Client: The target is the bacterial small ribosomal subunit protein bS18: MNKKSGRDSGLAMPKRRKSDPLVAAKIEFVDYKDVNLLRKFLSESGKILPARITGTSRTNQRMITKAIKRARAIGLLPFSGNS

The starting nanobody, numbered sequentially along its chain, is: QVQLVETGGGLVQAGGSLRLSCAASGRSISNYYMAWFRQAPGTEREFVALIESSGSTLYADSVKGRFVISRDNDKNMAYLQMNSLKSEDTAIYYCGAMLDDDDDGSSSGPRWQYWGQGTQVTVSS

Consultant: All structures and binding outcomes here are computed, and none has been checked by experiment.

Client: The first trial makes E52D and R111D in the starting nanobody, our template. Are they expected to increase affinity?

Consultant: No; a decrease is expected. In the template, E52 in CDR2 forms a salt bridge with target R70. R111 in CDR3 rests against target F79 and hydrogen-bonds to N82 and the S80 backbone. The variant has no reliable pose, but shorter aspartates may fall short of these partners.

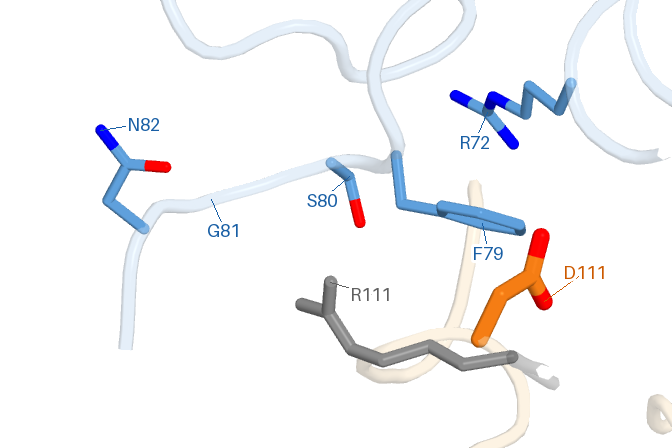
R111D near target F79, S80 and N82, with the old side chain gray, the new one orange and target residues blue. Dashes in these pictures mark polar contacts in a single prediction; a bond that most other predictions lack is treated as absent in the text.

Client: Is predicted binding diminished in the E52Q, L58Y variant?

Consultant: Yes, diminished. Glutamine removes the charge that pairs with target R70, while tyrosine adds bulk where the binder's L58, also in CDR2, meets target Y32 and R70. Either could be responsible, and the variant cannot be placed confidently.

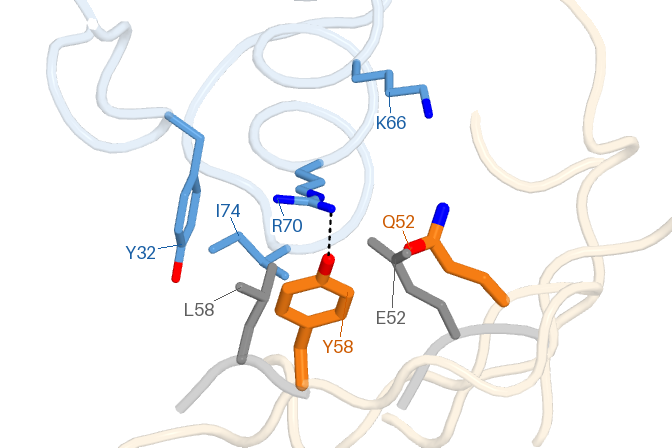
L58Y and E52Q with target Y32, K66, R70 and I74.

Client: Give a verdict on L58V with P110Y: tighter, looser or the same?

Consultant: Much tighter, by prediction, so this becomes the template. V58 keeps leucine's contacts with target Y32 and R70 and adds I74, while the binder's L50 now packs against target A73 and I74. In CDR3, Y110 only grazes target F79, as proline did. The smaller valine may let CDR2 settle closer, though the substitutions are not separated.

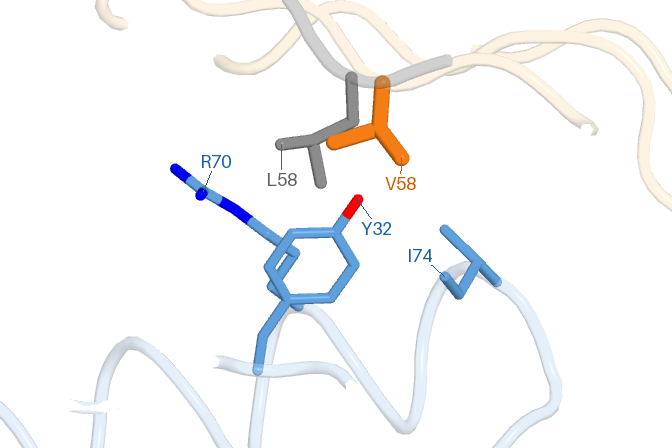
L58V with target Y32, R70 and I74.

Client: Should Y33L with V58F raise affinity?

Consultant: No; a decrease is expected. F58 still touches target Y32 and R70 but loses I74, and the binder's L50 loses target A73. Position 33 in CDR1 merely trades a faint contact with target K69 for one with A73. Plausibly, the ring at 58 holds the surfaces apart.

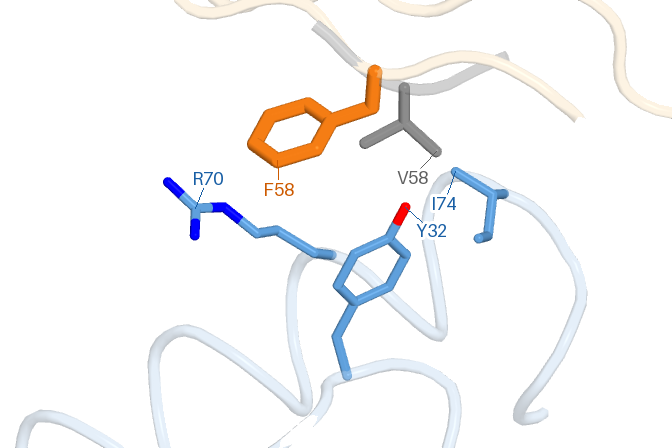
V58F with target Y32, R70 and I74.

Client: Does the D103Y, W112I variant show diminished binding in the predictions?

Consultant: Yes, greatly, with no dependable pose. Both positions are in CDR3. D103 hydrogen-bonds through its backbone to target K69, and W112 lies against target A73 and F79 while hydrogen-bonding to the A73 backbone. Isoleucine lacks tryptophan's broad ring and its hydrogen-bond donor, a likely cost, though Y103 may contribute.

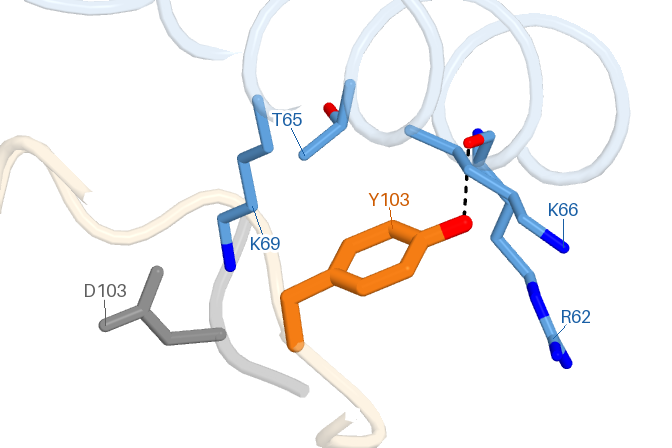
D103Y with target R62, T65, K66 and K69.

Client: What is the verdict on L50Y with D104H?

Consultant: Much looser, as modelled. The binder's L50 fits against the nonpolar target residues A73 and I74, where tyrosine may be too large. D104 in CDR3 only skims target I48, Q61 and T65. Without a trustworthy pose for the variant, crowding remains an inference.

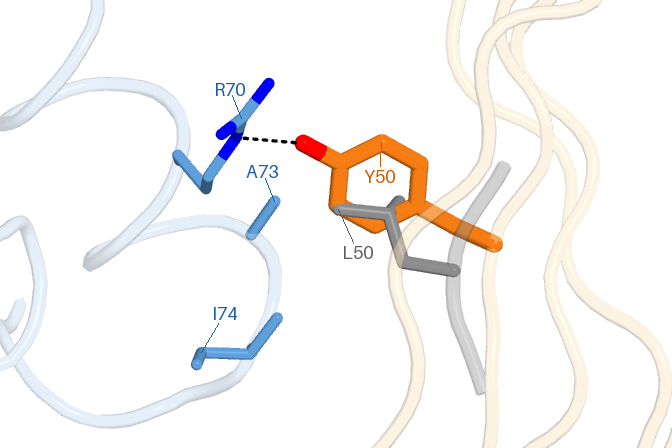
L50Y with target R70, A73 and I74.

Client: Are D101P, G109S and R111D, all in CDR3, expected to increase affinity?

Consultant: No; a decrease is expected. P101 keeps a backbone hydrogen bond to target K69 but replaces the salt bridge with packing. Where glycine only brushed target S80, S109 hydrogen-bonds to R72 and touches F79. D111 retains target F79 but loses the bond to S80. The binder's D103 also loses its bond to K69, and W112 its contact with F79. The losses apparently outweigh the gains.

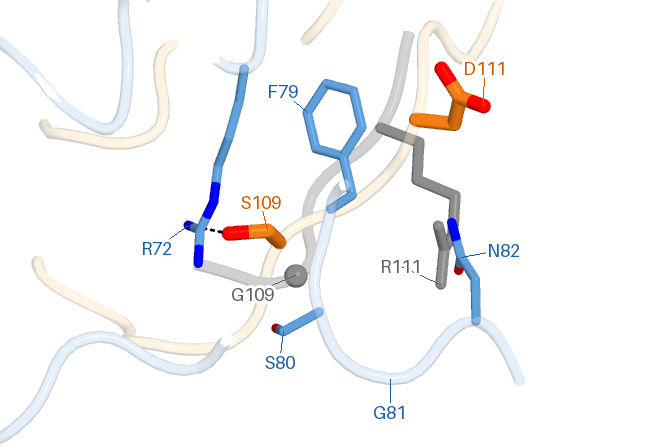
R111D and G109S with target R72, F79, S80 and N82.

Client: Is computed binding diminished with L50F, V58S and Y110W?

Consultant: Yes, sharply, and the pose is uncertain. The binder's L50 and V58 together cover target I74. Phenylalanine may crowd that patch, while serine offers it little nonpolar surface. W110 enlarges a residue that hardly reaches target F79. No single substitution can be blamed.

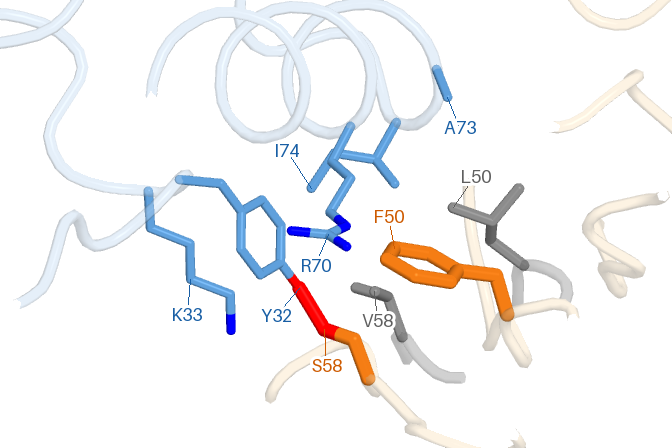
L50F and V58S with target Y32, R70, A73 and I74.

Client: Tighter, looser or the same for Y33R with D104L?

Consultant: Looser, by prediction. R33 presses against target K69, which tyrosine only grazed, and L104 turns a marginal position into contacts with target Q61 and R62. However, the binder's D103 and R111 lose their hydrogen bonds to target K69 and S80. Adding a positive charge and removing a negative one may also be unfavorable beside these basic residues.

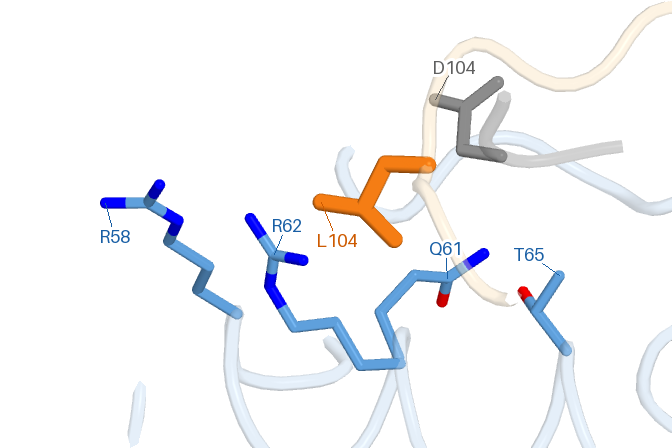
D104L with target R58, Q61, R62 and T65.

Client: Would E52D with R111E be expected to increase affinity?

Consultant: No; a large decrease is expected, and no convincing pose emerges. Aspartate keeps the charge at binder position 52 but may not reach target R70. Glutamate at 111 cannot donate arginine's hydrogen bond to the target's S80 backbone. Acidic side chains alone seem insufficient, even against a basic target.

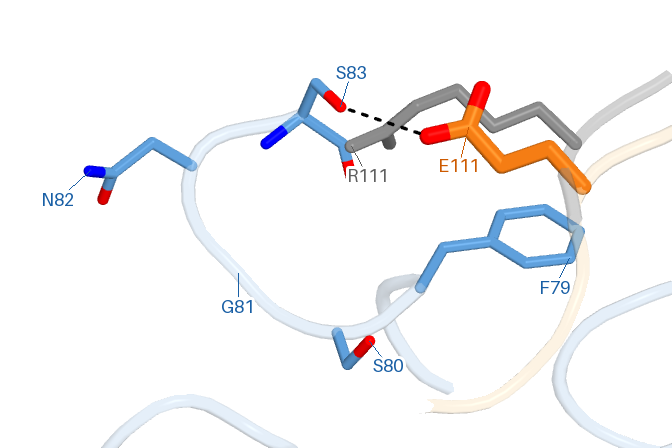
R111E with target F79, S80 and N82.

Client: Is modelled binding diminished in the Y110V, R111L variant?

Consultant: Yes, greatly. In the template, Y110 just brushes target F79, while R111 packs against it and bonds to S80. The aliphatic replacements give no reliable pose, suggesting that nonpolar character alone is not enough here.

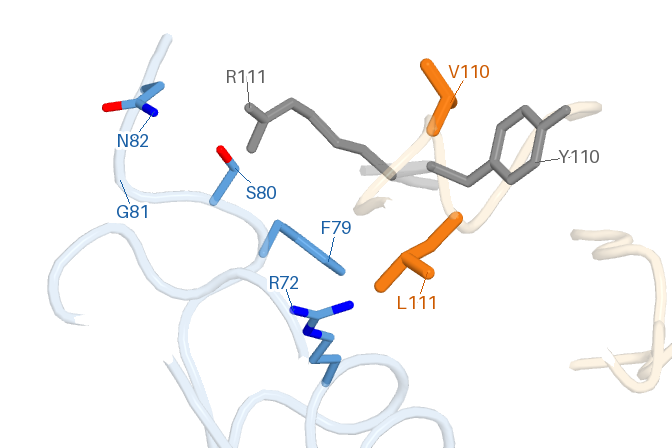
R111L and Y110V with target R72, F79 and S80.

Client: Your verdict on G105W with Y110T?

Consultant: About the same predicted binding, so the template stays. G105 in CDR3 lightly touches target I48 and T65, and tryptophan only skims I48. T110 grazes target F79 as tyrosine did. Neither side chain is much engaged, which may explain the tolerance for such different sizes.

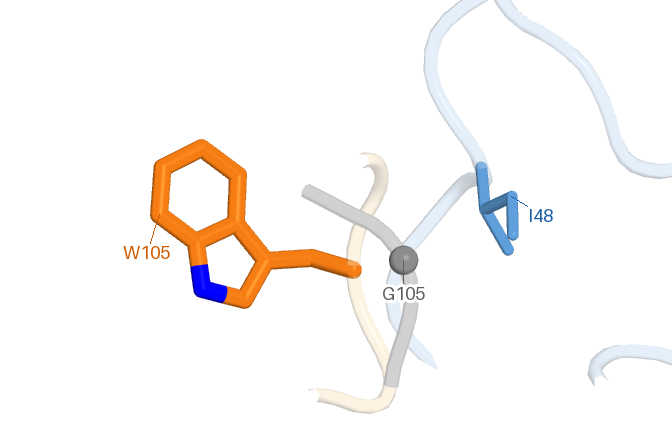
G105W with target I48.

Client: Are D102K, D103N and S106N expected to increase affinity?

Consultant: Yes, an increase is expected, and all three enter the template. In CDR3, N106 packs against target K47 and I48, which serine only brushed, and hydrogen-bonds to the I48 backbone. K102 stays marginal at target K69, and N103 loses its backbone bond to that lysine. The binder's D100 takes over the K69 salt bridge from D101, Y110 now leans on K69, and the G105 backbone bonds to target R72. The loop seems to reseat, so the credit belongs to the group.

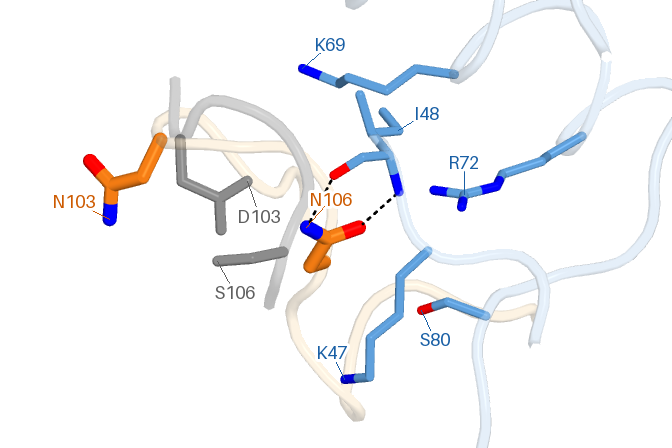
S106N and D103N with target K47, I48, K69 and R72.

Client: Is predicted binding diminished in the Y110F, Q113R variant?

Consultant: No; it is enhanced, and this becomes the template. F110 keeps tyrosine's packing on target K69 and F79 but gives up the R72 contact and a hydrogen bond to the K69 backbone. Neither glutamine nor arginine at 113 in CDR3 touches the target consistently. The contacts do not explain this gain.

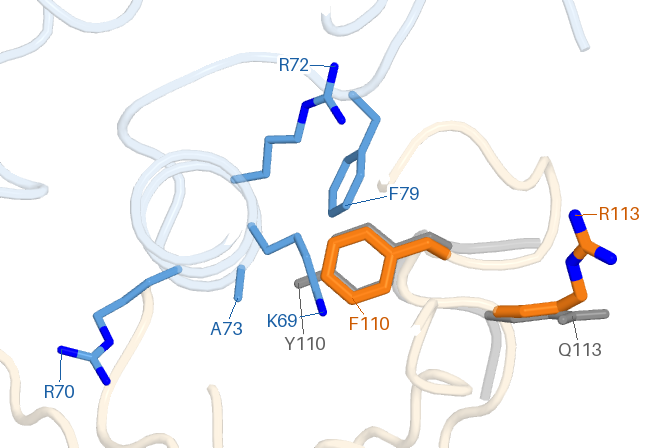
Y110F and Q113R with target K69, R72 and F79.

Client: Give a verdict on Y33F, D104L and N106L.

Consultant: Looser, as computed. F33 sits against target A73 just as tyrosine does in this template, and L104 firms up a faint contact with target T65. L106, however, loses both the packing on target K47 and I48 and the bond to the I48 backbone. Leucine resembles asparagine in size but lacks its amide, a plausible cause of the decline.

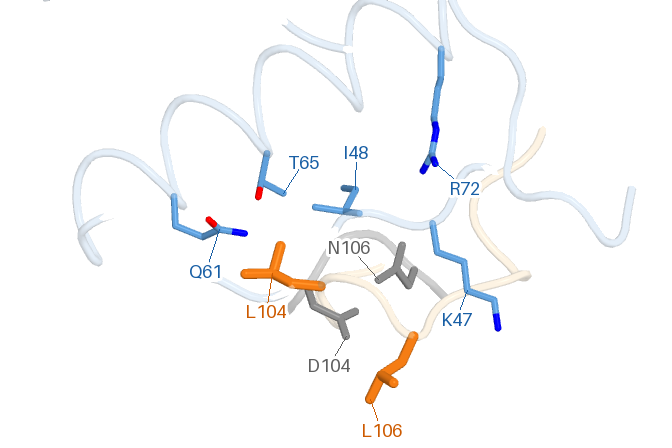
N106L and D104L with target K47, I48 and T65.

Client: Should Y33N, D104Q and R111E increase affinity?

Consultant: No; a large decrease is expected. N33 loses the ring's contact with target A73, Q104 shifts its faint touch from target I48 and T65 to K69, and E111 still meets target F79. The binder's L50 also loses A73, while D100 loses its salt bridge and F110 its packing with K69. The disruption appears to spread beyond the substituted positions.

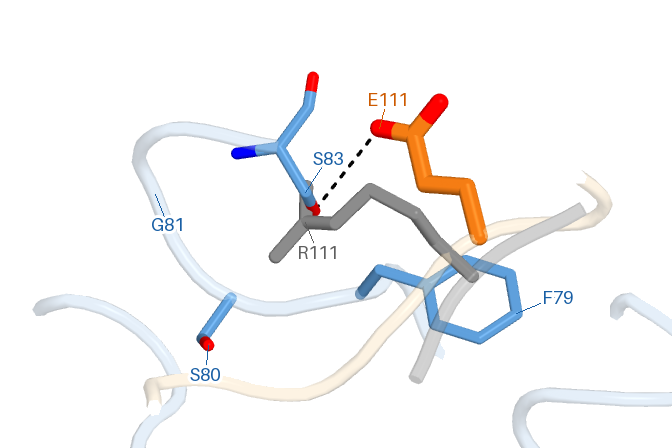
R111E with target F79, S80, G81 and S83.

Client: Which design is best overall?

Consultant: The template carrying L58V, D102K, D103N, S106N, P110F and Q113R. Its modelled interface is confident, and it is predicted to bind far better than the start.

Its sequence is: QVQLVETGGGLVQAGGSLRLSCAASGRSISNYYMAWFRQAPGTEREFVALIESSGSTVYADSVKGRFVISRDNDKNMAYLQMNSLKSEDTAIYYCGAMLDDKNDGNSSGFRWRYWGQGTQVTVSS

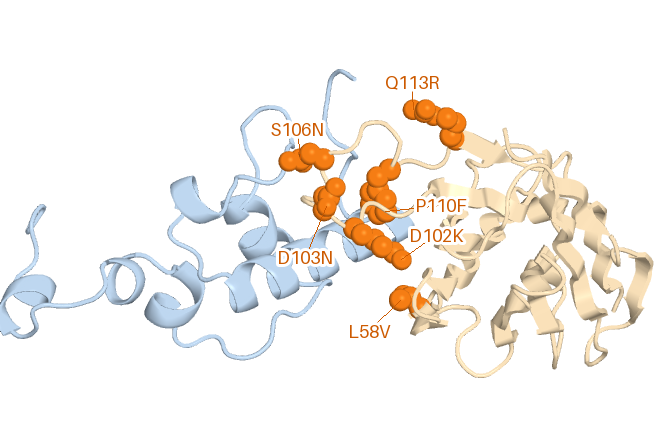
The final complex, with the target pale blue, the binder pale orange and side chains that differ from the start as orange spheres.

Client: What does this target want from a binder?

Consultant: The predictions favor close nonpolar packing on target A73, I74 and F79. The binder's Y33 meets A73, while framework F47 and the aliphatic L50 and V58 cover I74. M98 and W112 span A73 and F79, with tryptophan adding a bond to the target backbone, and F110 and R111 also lie against F79.

Around that core, they favor well-placed polar groups on the binder: E52 paired with target R70, an aspartate at 100 or 101 paired with K69, and an amide at 106 bonding to the I48 backbone.

They disfavor aromatic rings at binder positions 50 and 58, serine at 58, and replacing Y33, E52, D104, R111 or W112. Those substitutions always came with others, so each warning is provisional.